Designing a minibinder for a MORN repeat variant

The target is a MORN repeat variant from Chryseobacterium taklimakanense.

Target sequence: MFFMICCTPKKVNQYVKINGAQLRDGLWLESYDSDIGKLQAKGRYYKGEKVGIWKTSFQGKKYQKDVIKDGIIKTKIYHANGKIMQKGQSRTDISSNERHWYYFGDWKYYDDKGKILFIRKYVLGKKVDSINMKK

Starting binder sequence: MLAPSQFIKTVKALGQRFTLSVTVLESDEDDLFAFIEYQSDNGPPKSVLVPLTDPDNAEKEALRIGLRFVKAEAEKEA

Modelled complex:
């Protein structure tokens, strides 16, 4: 667009150099293998850390959504029909030589009709309770 | 399989620096495994999947096994 000099196209899959290290930054499109096939993820990094909303698709359909805020990741995973399959939360604790990511609190699991099947409770990644909702 | 926790650590063994990642995996039958990845600063990444036997201390067991693989790899390079 020659008529709008102040507009530049967004760049994807960029890095910033910080203290000699190349860190992912800005908008990223990622692809990775999984049990069900290739997944495509899209979201933002800030100086090597995932931030904001991350969306993962499988064969063009939504598969997973992560909302990252204040070190907490709220996760939803979807059935092929778009209903929630499972949801829960995780946290990352970062120190000088360690990153520790883990599930915490309630993780809820649903069938493809929206009926809750069971709840698992986690403390620091350890399952400490499981509540089945079947008749 | 679920992956309810992961550690990523920088560790030193015999003067070498490694990145060690241990991921605790949980099967549908509540069996636990560790997916262990390790790489020295100048070496290729390596990985292994091992069963865990202590569900109450799964992260500790996974980390202990991972450190054993790092130590063995460092001894090859010494």
């Amino acid at each position: 667009m020659f008529f709008m000099i102040c507009c530049t196209p967004k760049k994807v899959n960029q890095y910033v150099k910080i203290n000699g290290a190349q860190l992912r930054d800005g908008l990223w499109l990622e692809s990775y293998d999984s049990d069900i096939g290739k997944l495509q993820a899209k979201g933002r990094y800030y100086k090597g850390e995932k931030v904001g909303i991350w969306k993962t698709s499988f064969q063009g359909k939504k598969y997973q959504k992560d909302v990252i805020k204040d070190g907490i990741i709220k996760t939803k995973i979807y059935h092929a029909n778009g209903k929630i399959m499972q949801k829960g939360q995780s946290r990352t604790d970062i120190s000088s030589n360690e990153r520790h990511w883990y599930y915490f609190g309630d993780w809820k699991y649903y069938d493809d009709k929206g009926k809750i099947l069971f709840i698992r409770k986690y403390v620091l990644g350890k399952k400490v309770d499981s509540i089945n909702m079947k008749k | 399989m679920l992956a309810p926790s992961q550690f990523i650590k920088t560790v030193k063994a015999l003067g070498q620096r490694f990145t060690l990642s241990v991921t605790v995996l949980e099967s549908d039958e509540d069996d636990l495994f560790a997916f262990i990845e390790y790489q020295s600063d100048n070496g290729p990444p390596k990985s292994v999947l091992v069963p865990l036997t202590d569900p109450d201390n799964a992260e500790k067991e996974a980390l202990r096994i991972g450190l054993r693989f790092v130590k063995a790899e460092a001894e090859k390079e010494a």

All structures and binding outcomes here are computed predictions, not laboratory measurements.

1. What does A3L do to the starting design, the first template? Binder Ala3 sits in the first strand and only grazes the target's Trp101 and Tyr103. The swap is predicted to impair binding severely, and the template stays as it is. The leucine design cannot be placed reliably on the target. The larger side chain may lack room, but there are no contacts to confirm this.

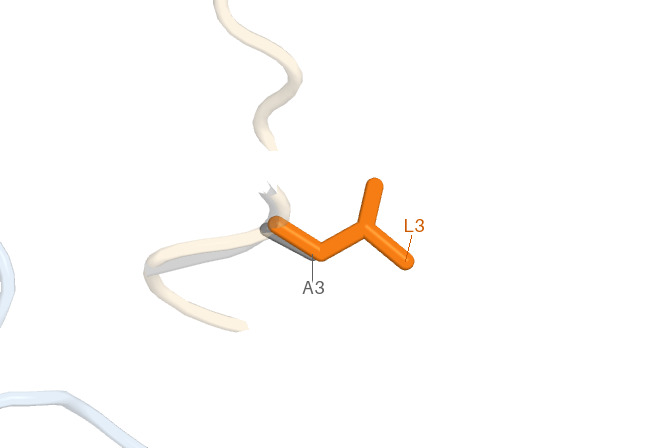
The A3L site, with no target residue near enough to draw; in the close-ups, the old side chain is gray, the new one orange and target residues blue. In every panel, a dashed line is a polar contact in that particular model; the discussion ignores those that don't recur across predictions.

2. How does I8E fare? Binder Ile8, further along the first strand, forms a backbone hydrogen bond with the target's Arg99. Predicted binding is far weaker, and the swap is dropped. No dependable bound structure emerges. Although glutamate looks like a natural partner for arginine, it favors strands less than the beta-branched isoleucine does, so it may undermine the backbone pairing.

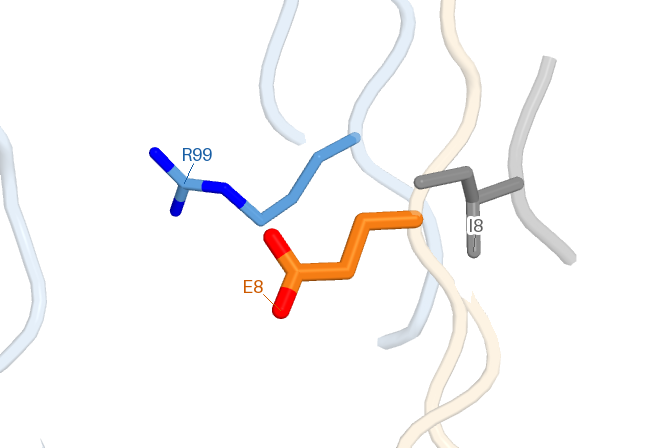
I8E beside target Arg99.

3. What follows from S5Y? Ser5, in the binder's first strand, rests against the target's Tyr102. This design ranks far lower and is set aside. Its placement on the target is uncertain, so the cause can only be inferred: a bulky ring probably does not fit where the small serine did.

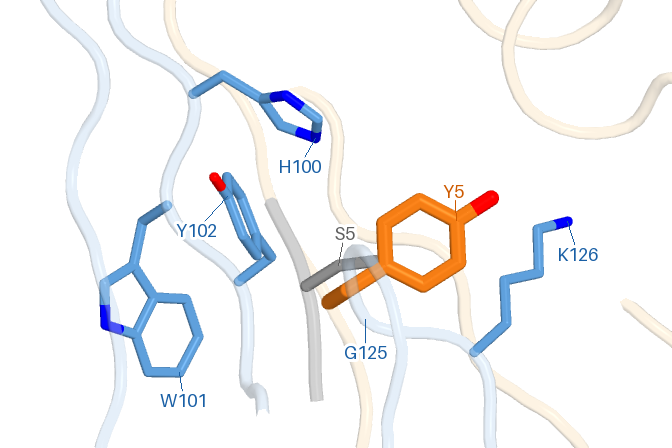
S5Y with target His100, Trp101, Tyr102, Gly125 and Lys126.

4. What is the effect of P4V? Pro4, in the binder's first strand, makes a backbone hydrogen bond with target Tyr103 and lies against that ring and target Tyr122. Predicted binding is far stronger, and this design becomes the template. Val4 keeps the same contacts, while binder Ala3 now settles against target Trp101. Proline restricts the backbone and lacks an amide hydrogen, so valine probably allows a more regular strand while still offering a nonpolar surface to the tyrosines.

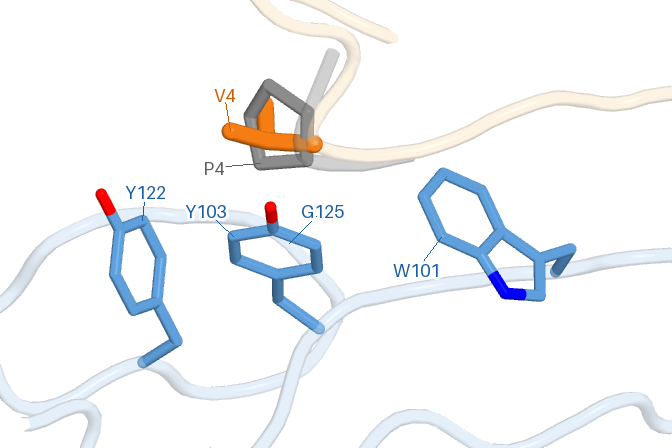
P4V with target Trp101, Tyr103, Tyr122 and Gly125.

5. How does K9Y compare with the new template? Binder Lys9, late in the first strand, lies along the target's Glu98 and forms a salt bridge with it. The swap is computed to be unfavorable and is not kept. Tyr9 still touches Glu98, but the salt bridge disappears, as does the packing of binder Glu59 against target His100. The likely cost is giving up a polar interaction with the acid and getting none back.

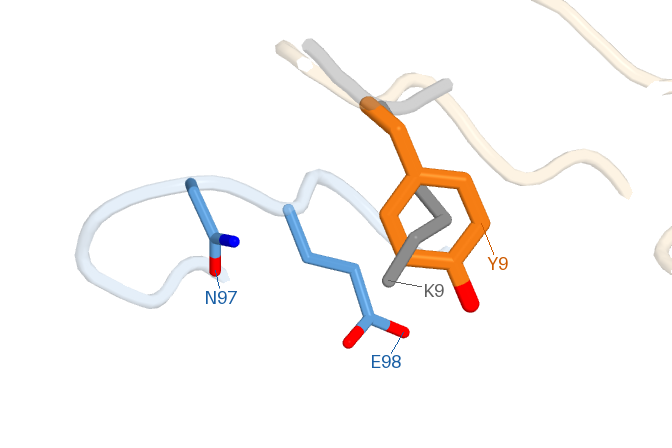
K9Y near target Asn97 and Glu98.

6. What about K9N? This swap replaces the same salt-bridging lysine with a short, neutral amide. It is predicted to be tolerated, with no clear gain, so Lys9 stays. Asn9 touches target Glu98 and hydrogen-bonds to it, suggesting that a neutral polar partner can stand in for a charge. Binder Glu59 again loses its packing against target His100, so that loss alone is unlikely to explain the tyrosine result.

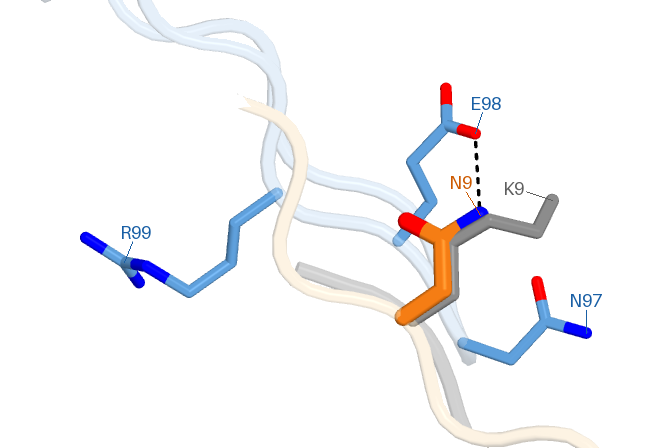
K9N with target Asn97, Glu98 and Arg99.

7. And K9R? Here the lysine paired with target Glu98 gives way to another positive residue. The design ranks about level with the template, which is retained. Arg9 preserves both the packing and the salt bridge. Binder Thr10 gains a backbone-mediated hydrogen bond to target Asn97, while binder Glu59 loses its packing against target His100. Either basic side chain appears to serve Glu98 adequately.

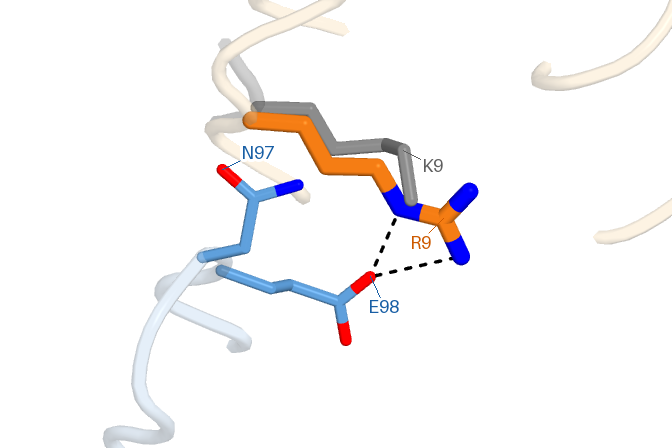
K9R alongside target Asn97 and Glu98.

8. What happens with F7L? Phe7, in the binder's first strand, leans on the target's Glu98 and His100. The swap is predicted to improve binding and joins P4V in the template. Leu7 touches the same residues, and binder Asp56 gains a backbone-mediated hydrogen bond to target Lys126. A smaller, more flexible side chain may let the two proteins seat better, although the contacts at position 7 do not reveal why.

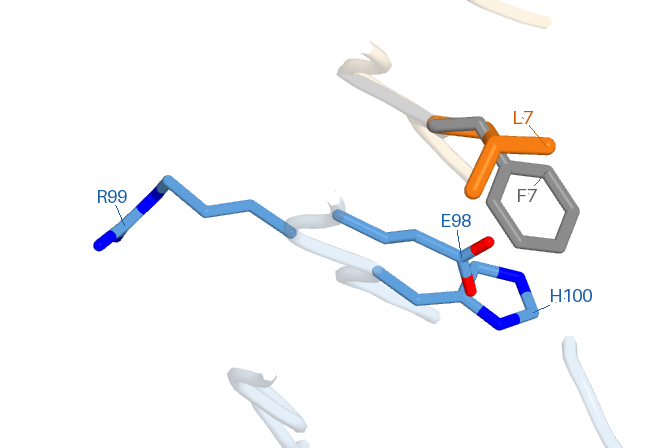
F7L with target Glu98, Arg99 and His100.

9. Where does S5A rank? It removes the hydroxyl from binder Ser5, which lies against target Tyr102. Predicted binding is essentially unchanged, and the template keeps serine. Ala5 makes the same contact. Taken with S5Y, this suggests that small size matters here and that the hydroxyl is dispensable.

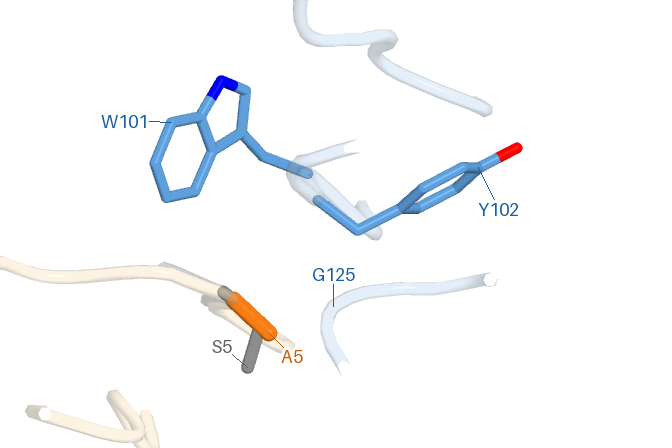
S5A near target Trp101, Tyr102 and Gly125.

10. What comes of D56I? Asp56, in a binder loop, meets the target's Lys126 through packing, a salt bridge and a backbone-mediated hydrogen bond. The swap is computed to be neutral and is not carried forward. Ile56 retains only the hydrogen bond. The salt bridge probably contributes little, as is common when water can readily surround both charges.

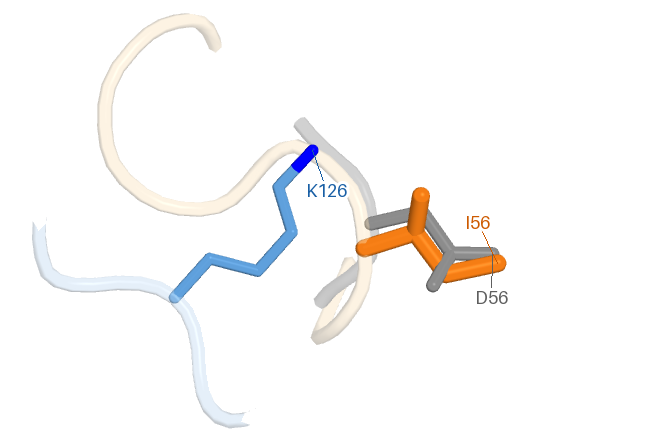
D56I beside target Lys126.

11. How does the design respond to I8P? In the template, binder Ile8 pairs its backbone with target Arg99 and also rests against that residue. The swap is predicted to be highly damaging, so isoleucine remains. No trustworthy bound arrangement is found. Proline has no amide hydrogen to donate and tends to interrupt strands, so it may, like glutamate, disturb the pairing that isoleucine supports.

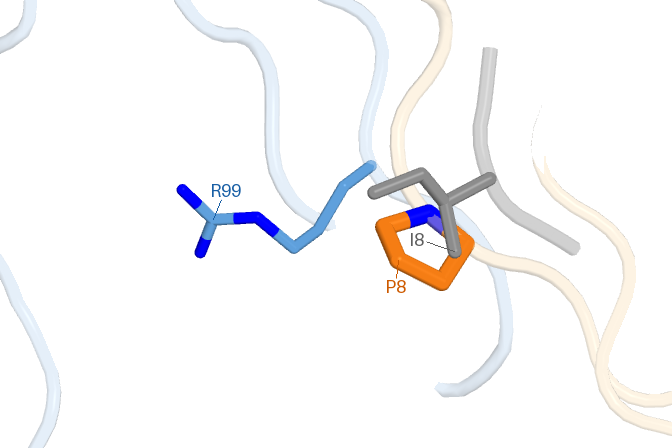
I8P laid onto the template's pose, with target Arg99.

12. What does T10I bring? Binder Thr10, at the far end of the paired stretch, shares a backbone hydrogen bond with the target's Asn97. The design ranks about the same, leaving the template unchanged. Ile10 keeps that bond. Both residues are beta-branched and comfortable in strands, and the polarity of the side chain seems to matter little to this backbone contact.

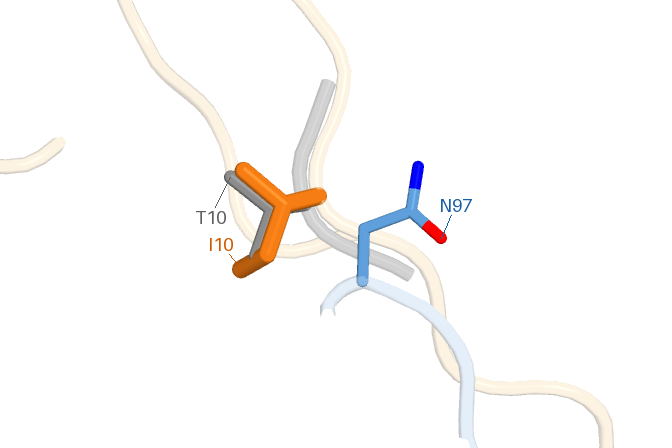
T10I next to target Asn97.

13. How does V4I turn out? Binder Val4 pairs with the backbone of target Tyr103 and nestles against that residue and target Tyr122. The swap is predicted to be tolerated without benefit, and valine stays. Ile4 reproduces these contacts, while binder Asp56 loses its salt bridge to target Lys126. The site appears to accept either branched nonpolar residue, with no evident reward for the extra carbon.

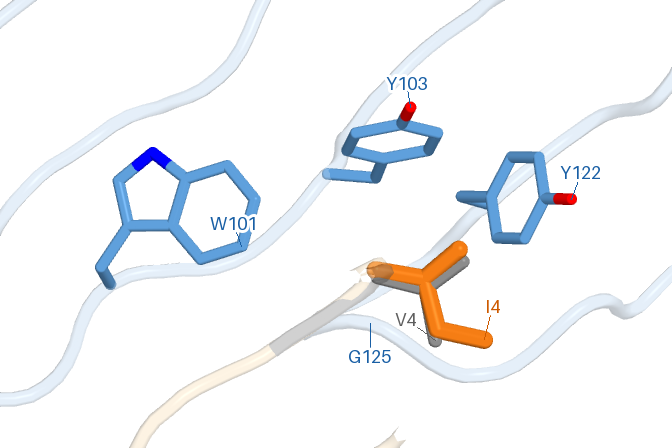
V4I among target Trp101, Tyr103, Tyr122 and Gly125.

14. What is the result of Q6M? Gln6, midway along the binder's first strand, pairs with the backbone of target Trp101 and lies against that residue. Predicted binding holds steady, and the swap is not adopted. Met6 keeps both interactions, probably because its similarly long, unbranched side chain offers the tryptophan a comparable surface.

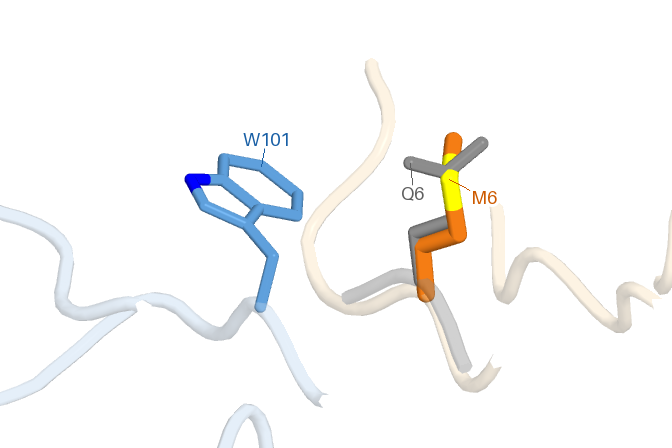
Q6M beside target Trp101.

15. What does E26L do in the binder's second strand? Glu26 forms salt bridges with the target's Arg120 and Lys127 and a hydrogen bond to its Tyr122. The swap is computed to be neutral, so glutamate stays. Leu26 only brushes those residues. Binder Leu2 gains packing against target Tyr103, and binder Val4 against target Gly125. Meanwhile, binder Met1 loses a hydrogen bond to target Asp35, binder Gln6 its packing against target Trp101, and binder Asp30 its salt bridge to target Arg120. Gains may offset losses, or these contacts may simply count for little.

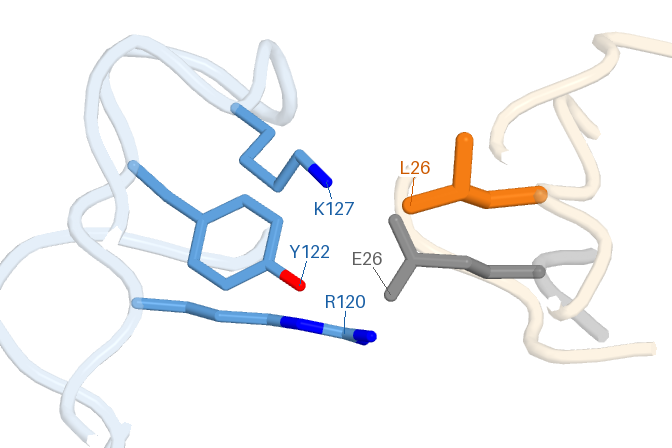
E26L with target Arg120, Tyr122 and Lys127.

16. How does L2E perform? Leu2, at the start of the binder's first strand, touches the target's Ile77. The swap is predicted to be advantageous and enters the template alongside P4V/F7L. Glu2 hydrogen-bonds to target Gln86, Tyr103 and Tyr109, lies against both tyrosines and forms a salt bridge with target Arg120. A site lined with hydrogen-bond donors and a positive charge suits a carboxylate, which probably more than repays the lost nonpolar contact.

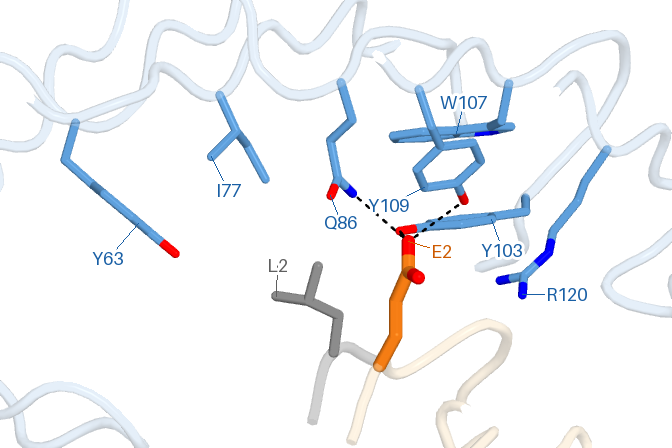
L2E with target Tyr63, Ile77, Gln86, Tyr103, Trp107, Tyr109 and Arg120.

17. What happens with L14E? Leu14 sits in a binder loop and has no consistent contact with the target. Predicted binding is about the same, and the template keeps leucine. Glu14 finds no lasting partner either, which likely explains why such a different side chain has so little effect.

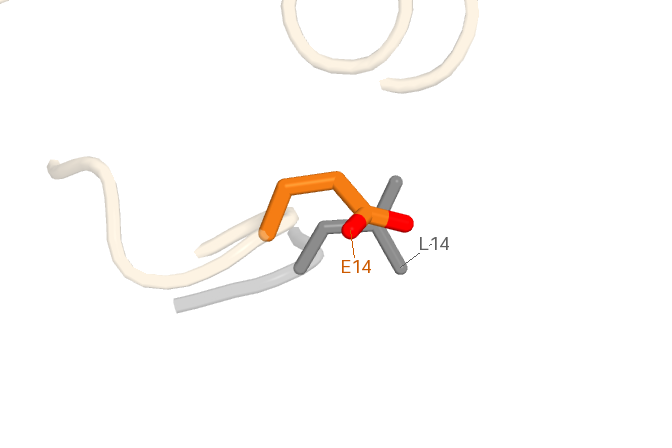
L14E, with no target residue close enough to be shown.

18. Where does E26R stand? Binder Glu26 forms salt bridges with target Arg120 and Lys127, rests against that lysine and hydrogen-bonds to target Tyr122. The design ranks about level with the template and does not replace it. Arg26 keeps the hydrogen bond and the packing, but puts a positive charge near both basic residues. Together with E26L, this suggests that the salt bridges here add little, perhaps because water screens the charges.

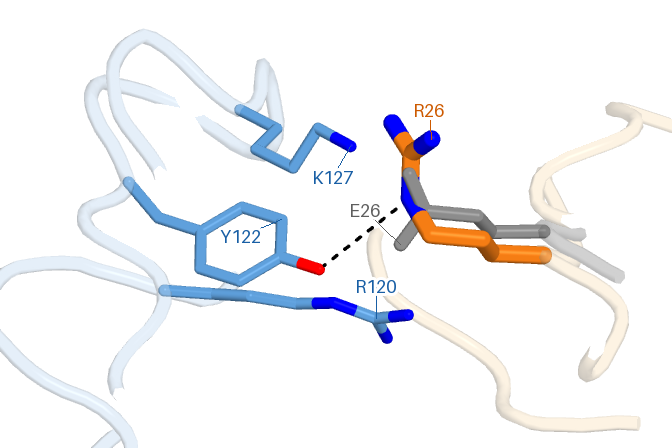
E26R near target Arg120, Tyr122 and Lys127.

The best design overall carries L2E/P4V/F7L. It ranks far higher than the start, and its interface is predicted with confidence.

Final binder sequence: MEAVSQLIKTVKALGQRFTLSVTVLESDEDDLFAFIEYQSDNGPPKSVLVPLTDPDNAEKEALRIGLRFVKAEAEKEA

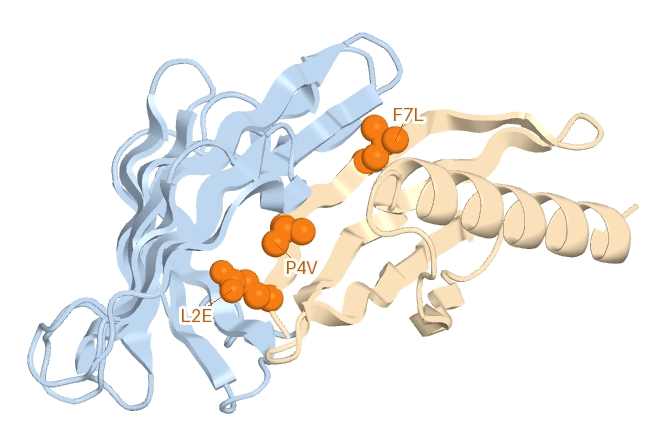
The whole final complex, with the target pale blue, the binder pale orange and the side chains that differ from the start as orange spheres.

What does this target want from a binder? The predictions favor a regular first strand that pairs with the target's backbone, with binder positions 4, 6, 8 and 10 meeting target Tyr103, Trp101, Arg99 and Asn97. They favor valine or isoleucine at position 4 and isoleucine at position 8. Position 6 accepts glutamine or methionine, and position 10 threonine or isoleucine.

Along the same strand, the predictions favor glutamate at position 2, where it reaches the target's Gln86, Tyr103, Tyr109 and Arg120. Small residues suit the spots beside target Trp101 and Tyr102: alanine at binder position 3, and serine or alanine at 5. Leucine is preferred to phenylalanine at 7, and position 9 does best with lysine, arginine or asparagine as a polar partner for target Glu98. The binder's charges at 26 and 56 appear individually dispensable.

The choices to avoid, by these predictions, all lie in the binder's pairing strand: proline at 4 or 8, glutamate at 8, bulk such as leucine at 3 or tyrosine at 5, and tyrosine at 9.